# Nanobody designs against the endodeoxyribonuclease RuvC

The target is the crossover junction endodeoxyribonuclease RuvC from Candidatus Paceibacterota.

Target sequence: MKMHHLALSAALQPRVSTLKKFPPKNSSHRVHFELTMLTFLGIDPGFDRMGWAIGKWTGKTWQSLDFGCLKTNSEQSIFDRYQQILADLEALIVEFQPEVAGIESVFFSKNQKTALRVSEARGLIIAKLLQHDLELREFTPNQIKQAVTGNGHADKTAVAKMVRLGLQLGDQPIIDDAMDALATLLTCQTTHAFLSHRSTPTPA

Starting nanobody, numbered sequentially along the chain: QVQLVESGGALVQPGGSLRLSCAASGFLYDIDLMRWYRQAPGKEREWVAGMIYDSGTTSYEDSVKGRFTISRDDARNTVYLQMNSLKPEDTAVYYCNVIDGGSYWGQGTQVTVSS

Backbone model:
Amino acid sequence: MKMHHLALSAALQPRVSTLKKFPPKNSSHRVHFELTMLTFLGIDPGFDRMGWAIGKWTGKTWQSLDFGCLKTNSEQSIFDRYQQILADLEALIVEFQPEVAGIESVFFSKNQKTALRVSEARGLIIAKLLQHDLELREFTPNQIKQAVTGNGHADKTAVAKMVRLGLQLGDQPIIDDAMDALATLLTCQTTHAFLSHRSTPTPA
Amino acid sequence: QVQLVESGGALVQPGGSLRLSCAASGFLYDIDLMRWYRQAPGKEREWVAGMIYDSGTTSYEDSVKGRFTISRDDARNTVYLQMNSLKPEDTAVYYCNVIDGGSYWGQGTQVTVSS
């Protein structure tokens, strides 16, 4: 039995059923975001493979950086694969308790059938993140490239190099889907920090 | 769910060798990445060695290159870290990590290099 099937079977047991509500926004929350350690989640959405990256940003450095790739089995039914994506993502959220998530937009695909499945999976991922009250940000590929390298048209090698530097990953091995998720994570944190600095209240 | 159990940590003299083992449960899974980390007292956990499962490509932190070797036994669902020419600086709790969808960590095994 594949481990993903075991995890899904174990998920038939009762889970934490309480959904968090978004707190009301106010000026103290904006100051809080700038001064509080936040756990960020980066998602490279997909149907067969979904890259993920998680890290705690201290305001100055990254702590507890981790990454991986959730997968579904092409021999399963489509609906079983969607259930597996949801269950595995739930497990990540419960384990790491992220507060802010970034997800890559999908504008065009080489294959129309593939584009539909990725879009459906992306919708499921977004719904699950929102159910857990995560602050969610969406980025185009060009926005990610711009945030990471300063060049919205940078190639994959340039992006990977800057991700390794920005997250202090050194030479450790990183699978491609996780690299994409790490780029999204870094984009999410830098964009979040920039908006927080701009959000100083202005008198009416 | 993957569960990892490390073993093989011991007290050893400088220049000695140890082999750490990391037994994984749930052997019907699709591993992407296997890693070893270590944490010395008062320091943050640091990456030591890694292997991409499909290609077998290995990589090592500079201070352990040539002395440590990561390997695996697929039949036993076990990851190994062979540590040779041990130095006092290698004293740490060693953690096994496996990426198989999620990220799974063992509880660690203590390695002490001391005369």

Every structure and binding effect described here is computed, not measured.

## The CDR1 and CDR3 loops

The design p.Gly26Pro is predicted to be harmless, binding about as well as the parent sequence, which stays unchanged. Neither residue at this CDR1 position makes steady contact with the target, so a stiffer backbone here seems to matter little.

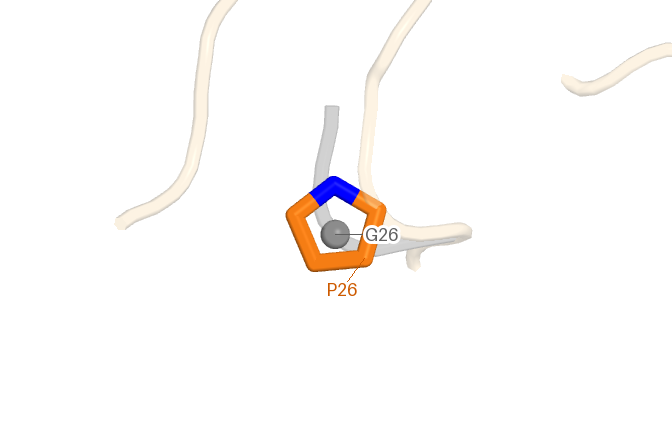
The site of p.Gly26Pro, with the old residue in gray and the new in orange; target residues, blue in these close-ups, are too distant to appear. The close-ups each come from a single predicted structure, whose polar contacts are dashed; only those that persist from model to model count as bonds in the text.

In CDR3, p.Asp100Lys is predicted to diminish binding, and the nanobody cannot be placed with confidence. Its Asp100 has no lasting contact to lose, so contacts do not explain the cost of reversing this charge.

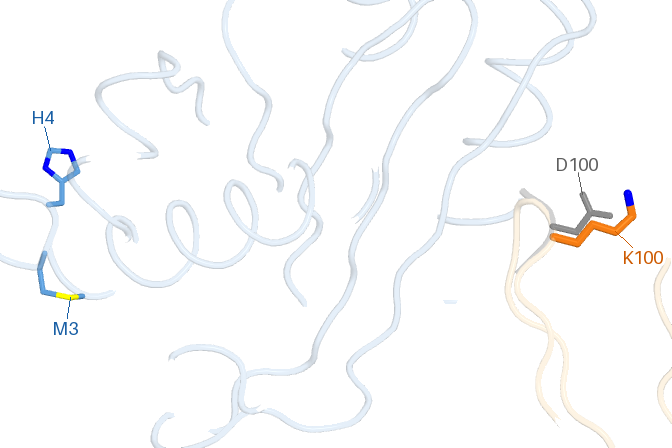
The mutation p.Asp100Lys with target Met3 and His4.

Next door, p.Gly101Ser comes out behind in the prediction, with an uncertain pose. In the parent sequence, the backbone of Gly101 hydrogen-bonds to target Trp52 and to the backbone of target Cys69. Such a close approach may leave little room for even a small side chain.

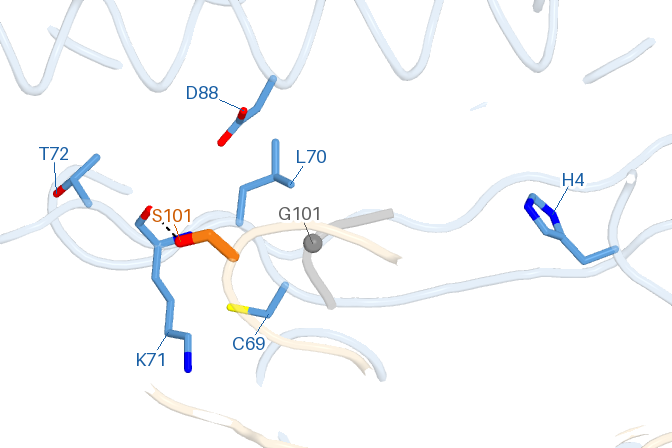
The mutation p.Gly101Ser with target residues including Cys69, Leu70 and Lys71.

The combination p.Arg35Lys + p.Gly50Lys + p.Gly101Arg is predicted to bind far more weakly, and no reliable pose emerges. In the parent sequence, CDR1 Arg35 forms a salt bridge with target Asp66 and a hydrogen bond to target Gln172, while CDR2 Gly50 grazes target Pro173. Lysine keeps the charge at 35, but long cationic side chains may crowd both glycine sites. The blame cannot be divided among the mutations.

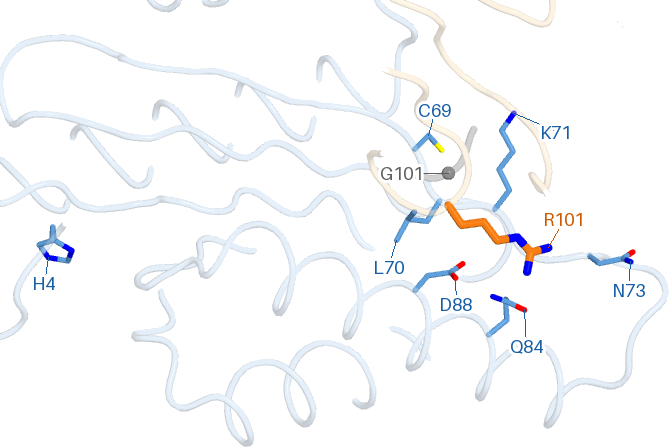
The mutation p.Gly101Arg with target residues including Cys69, Lys71 and Asp88.

## The CDR2 edge and CDR3 side chains

In CDR2, p.Ser59Asp is predicted to be harmful and leaves the placement in doubt. The nanobody's Ser59 hydrogen-bonds to the backbone of target Asp171. Aspartate lacks serine's hydroxyl donor and brings negative charge toward an acidic residue, either of which could account for the loss.

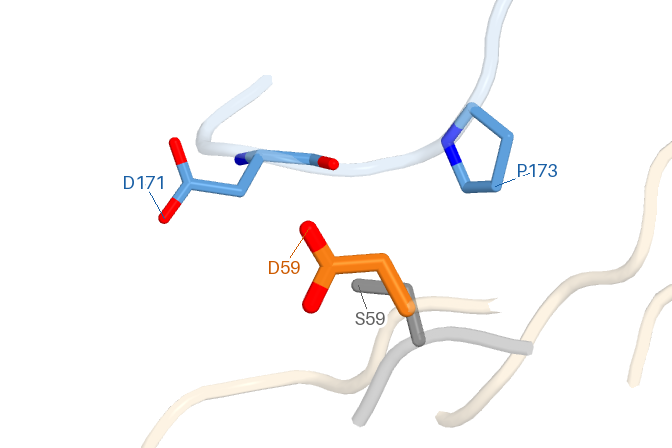
The mutation p.Ser59Asp with target Asp171 and Pro173.

With p.Gly26Ala + p.Asp100Arg + p.Tyr104Arg, the design falls far behind in the prediction and has no dependable pose. None of the replaced residues touches the target steadily, so the contacts offer no explanation. A positive charge at nanobody position 100 is again a suspect, though it is not isolated here.

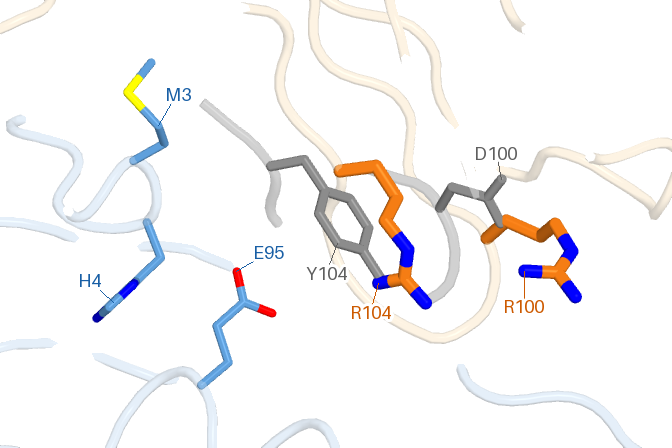
The mutations p.Tyr104Arg and p.Asp100Arg with target Met3, His4 and Glu95.

The set p.Arg35Glu + p.Gly101Leu + p.Tyr104Leu is predicted to diminish binding sharply, leaving the complex poorly defined. Glutamate puts a like charge where nanobody Arg35 pairs with target Asp66, and leucine adds bulk where Gly101 bonds through its backbone. Either could contribute, while the nanobody's Tyr104 has no steady contact to give up.

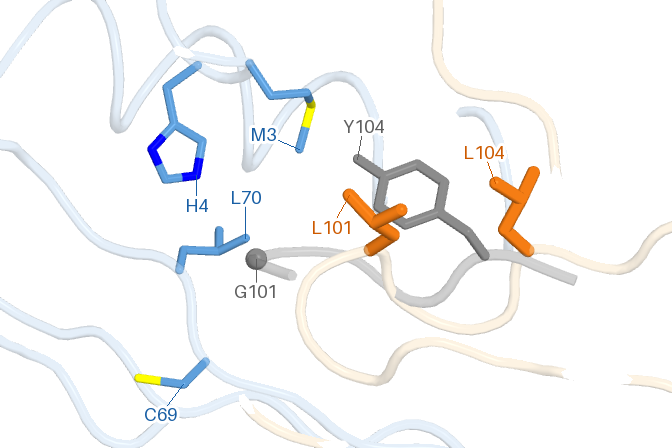
The mutations p.Gly101Leu and p.Tyr104Leu, overlaid on the parent sequence's pose, with target Met3, His4, Cys69 and Leu70.

On its own, p.Ile99Thr is predicted to be very harmful, with no trustworthy placement. Ile99 of CDR3 rests against Gly68 in a target strand. Glycine leaves a flat patch that a hydrophobic side chain can cover, and the smaller, more polar threonine probably covers it poorly.

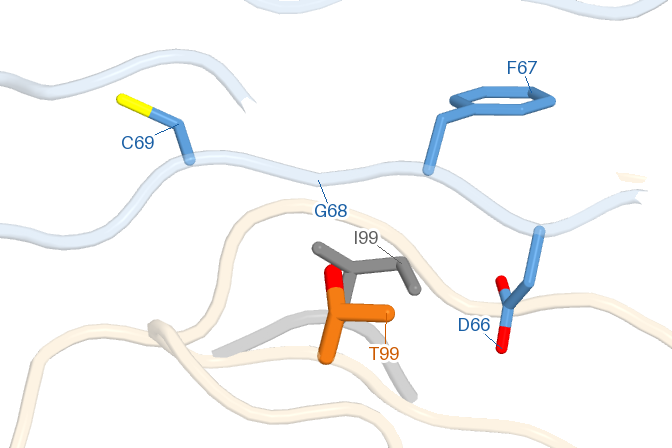
The mutation p.Ile99Thr with target Asp66, Phe67, Gly68 and Cys69.

The CDR2 mutation p.Thr57Arg is predicted to boost binding, and this design becomes the parent sequence. The pose shifts, yet neither threonine nor arginine holds a steady contact with the target. The benefit may be indirect, as no specific interaction accounts for it.

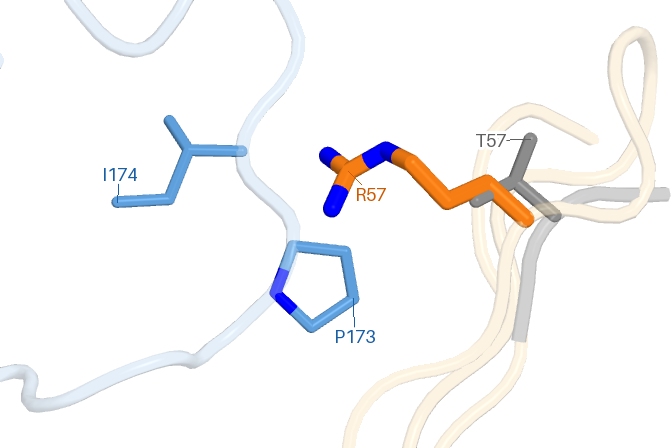
The mutation p.Thr57Arg with target Pro173 and Ile174.

## Around target Lys71, Pro173 and Trp52

On the Arg57 background, p.Asp32Thr is predicted to bind much more weakly, and its pose is unresolved. Asp32 of CDR1 makes a salt bridge with target Lys71 and lies against target Ile175. Threonine is similar in size but neutral, which suggests that the charge matters.

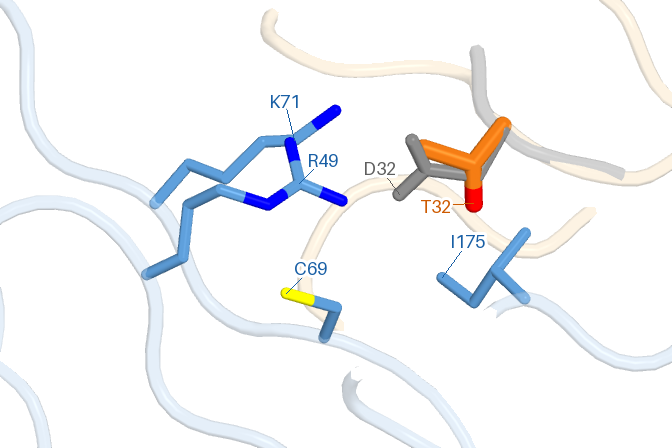
The mutation p.Asp32Thr, overlaid on the parent sequence's pose, with target Arg49, Cys69, Lys71 and Ile175.

The design p.Ile52Arg comes out far behind in the prediction and cannot be positioned reliably. Ile52 of CDR2 sits against the ring of target Pro173. That nonpolar surface likely suits a compact hydrophobic partner better than a long, charged one.

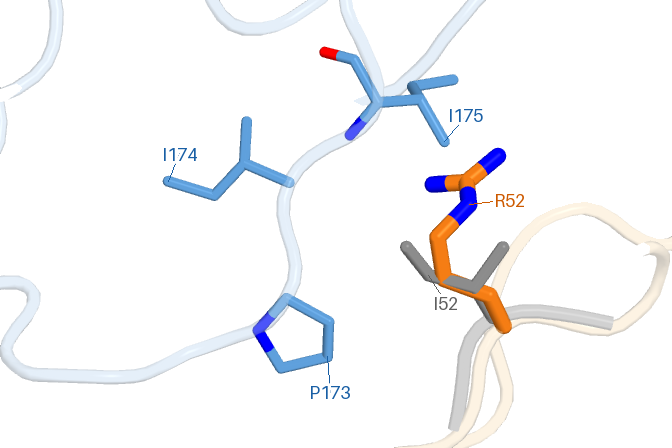
The mutation p.Ile52Arg, overlaid on the parent sequence's pose, with target Pro173, Ile174 and Ile175.

Back in CDR3, p.Ser103Asn is predicted to diminish binding greatly, again without a settled pose. The nanobody's Ser103 nestles against target Trp52 and hydrogen-bonds to target Asp66. Asparagine can also form hydrogen bonds, so its larger size beside the indole ring is a plausible problem.

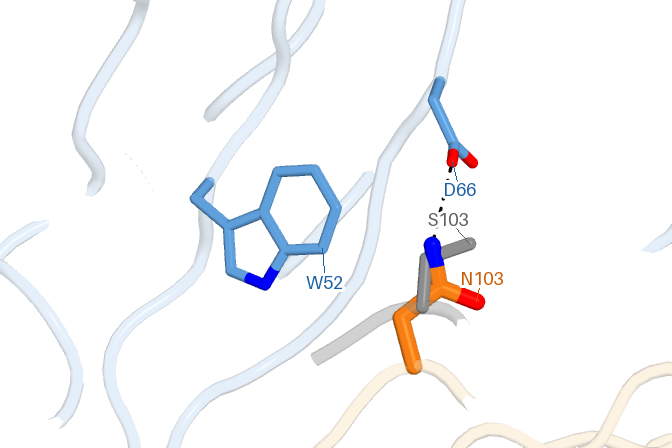
The mutation p.Ser103Asn with target Trp52 and Asp66.

Together, p.Asp32Tyr + p.Gly50Val + p.Gly101Trp are predicted to be strongly harmful, and the docking is uncertain. Tyrosine removes the charge that pairs with target Lys71. Valine adds bulk near target Pro173, and tryptophan adds much more where the nanobody backbone bonds to target Trp52. Lost charge and crowding are both possible causes.

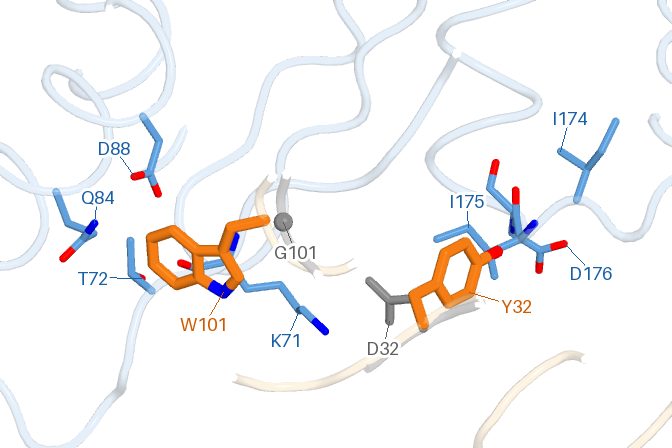
The mutations p.Gly101Trp and p.Asp32Tyr, overlaid on the parent sequence's pose, with target residues including Lys71, Asp88 and Ile175.

## CDR1 and the surfaces beside it

The design p.Arg35Tyr + p.Gly102Val + p.Ser103Gly is predicted to bind more tightly and takes over as the parent sequence. Nanobody position 35 gives up its salt bridge with target Asp66. The tyrosine instead packs against target Phe67, Gln172 and Pro173 and hydrogen-bonds to the backbone of that proline.

In CDR3, Gly102 only brushes target Trp52 and Leu70, whereas Val102 reaches Leu92 in a target helix. Gly103 loses the serine's bond to target Asp66 and only skims target Trp52. As the pose shifts, nanobody Ser59 comes to rest on target Pro173 and nanobody Leu33 leaves it. Nonpolar packing appears to outweigh the lost polar bonds, but this design alone cannot credit any one mutation.

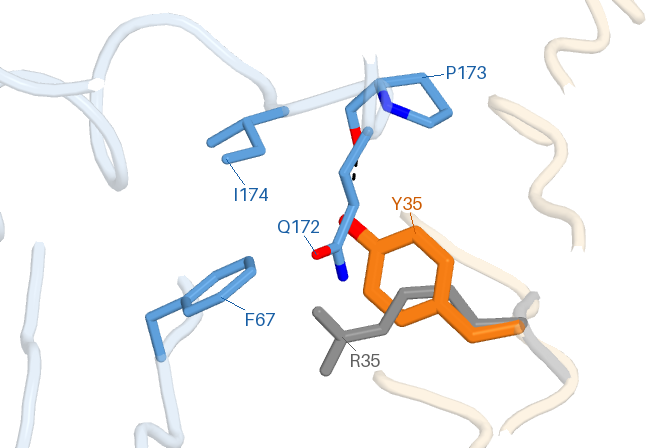
The mutation p.Arg35Tyr, with the earlier nanobody overlaid on the new pose, beside target Phe67, Gln172, Pro173 and Ile174.

Adding p.Tyr29Trp is predicted to be helpful, and the mutation is carried forward. In the parent sequence, Tyr29 of CDR1 leans on target Ala10 and Arg15. Trp29 lies instead on target Lys71 and Thr72. Its broad ring may reinforce the patch where nanobody Asp30 and Asp32 engage that lysine.

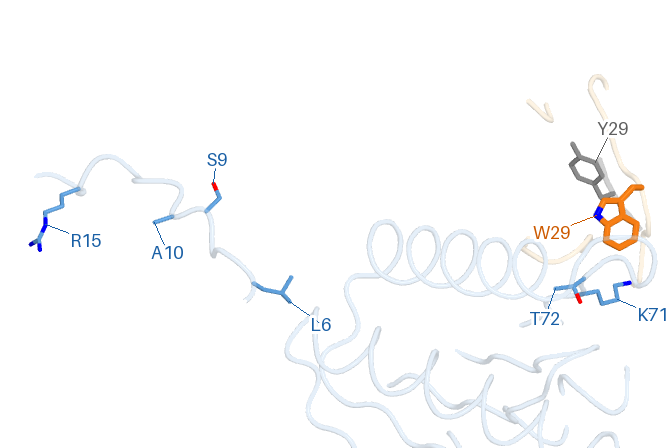
The mutation p.Tyr29Trp with target residues including Ala10, Arg15, Lys71 and Thr72.

The reversion p.Tyr35Arg comes out far behind in the prediction, so the tyrosine stays. Arginine regains the salt bridge with target Asp66, and nanobody Leu33 returns to target Pro173. However, the tyrosine's packing and its hydrogen bond to the target backbone disappear. Nanobody Tyr37 also loses its bond to target Gln172, and Ser59 its packing on target Pro173. This isolates position 35: in this background, an aromatic ring with a hydroxyl appears to be worth much more than the ion pair.

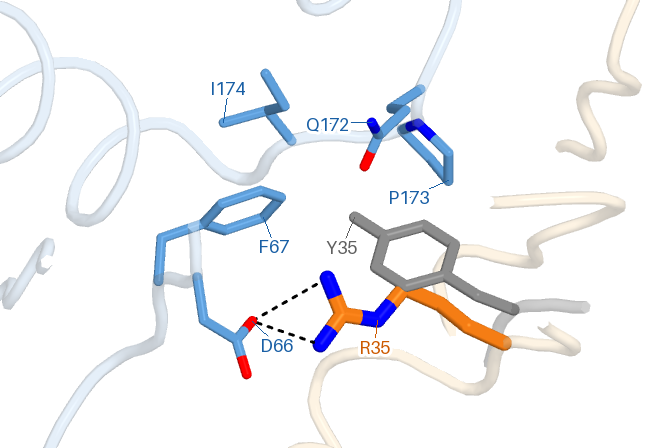
The mutation p.Tyr35Arg with target Asp66, Phe67, Gln172, Pro173 and Ile174.

For p.Tyr35Arg + p.Ser59Ala + p.Gly101Val, binding is predicted to be far weaker, with no convincing pose. Besides losing the tyrosine, the nanobody loses the hydroxyl that bonds to the backbone of target Asp171 and gains a branched side chain where it meets target Trp52 and Cys69. The reversion is already costly alone, so the share of the other mutations is unknown.

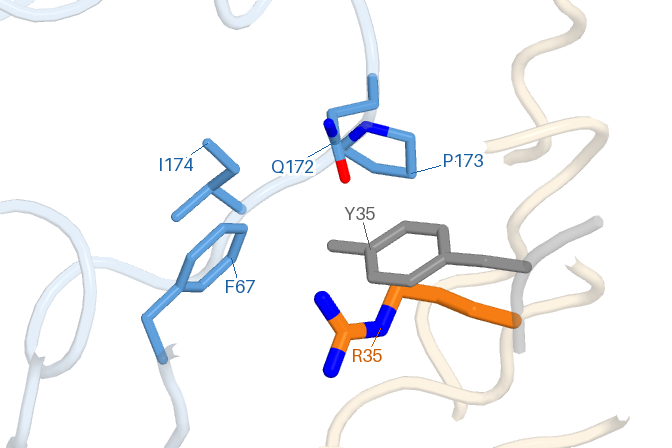
The mutation p.Tyr35Arg, from the combined design, with target Phe67, Gln172, Pro173 and Ile174.

## The assembled interface

The best design carries p.Tyr29Trp + p.Arg35Tyr + p.Thr57Arg + p.Gly102Val + p.Ser103Gly. It is predicted to bind far more tightly than the starting nanobody, and its interface is modelled with confidence.

Final sequence: QVQLVESGGALVQPGGSLRLSCAASGFLWDIDLMYWYRQAPGKEREWVAGMIYDSGRTSYEDSVKGRFTISRDDARNTVYLQMNSLKPEDTAVYYCNVIDGVGYWGQGTQVTVSS

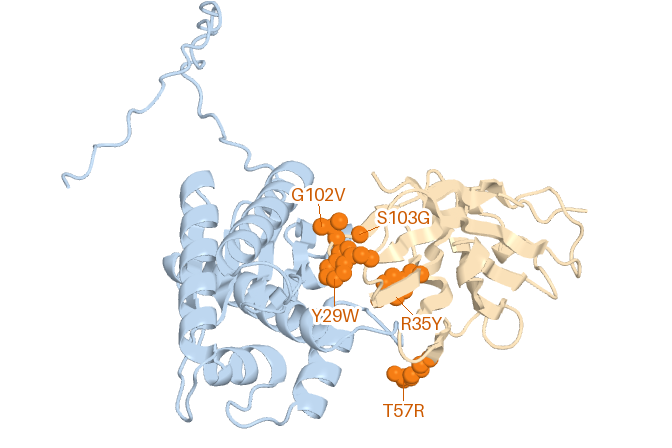
The whole final complex, with the target in pale blue, the nanobody in pale orange and the side chains that differ from the start as orange spheres.

## What this target wants from a binder

The predictions favor a binder that grips both the target's Asp66–Lys71 strand and its Asp171–Ile175 loop. Around target Phe67 and Pro173, they prefer aromatic and hydrophobic packing, from nanobody Tyr35, Ile52 and framework Trp47. Hydroxyl groups secure the loop, with nanobody Tyr35 and Ser59 bonding to its backbone and Tyr37 to target Gln172. Framework Lys65 pairs with target Asp171, though this is not tested by mutation.

At target Lys71, the modelled interface uses acidic side chains at nanobody positions 30 and 32, with a large aromatic at 29. In CDR3, the predictions favor glycine at 101 for backbone hydrogen bonding and isoleucine over threonine at 99. Val102, against target Leu92, and Gly103 are supported only as part of a group. Arg57 is favored for reasons the contacts do not reveal.

The predictions argue against adding a side chain at nanobody position 101, enlarging 103, removing the charge at 32, and placing arginine at 52, aspartate at 59 or a positive charge at 100. They also disfavor trading Tyr35 for a salt bridge with target Asp66.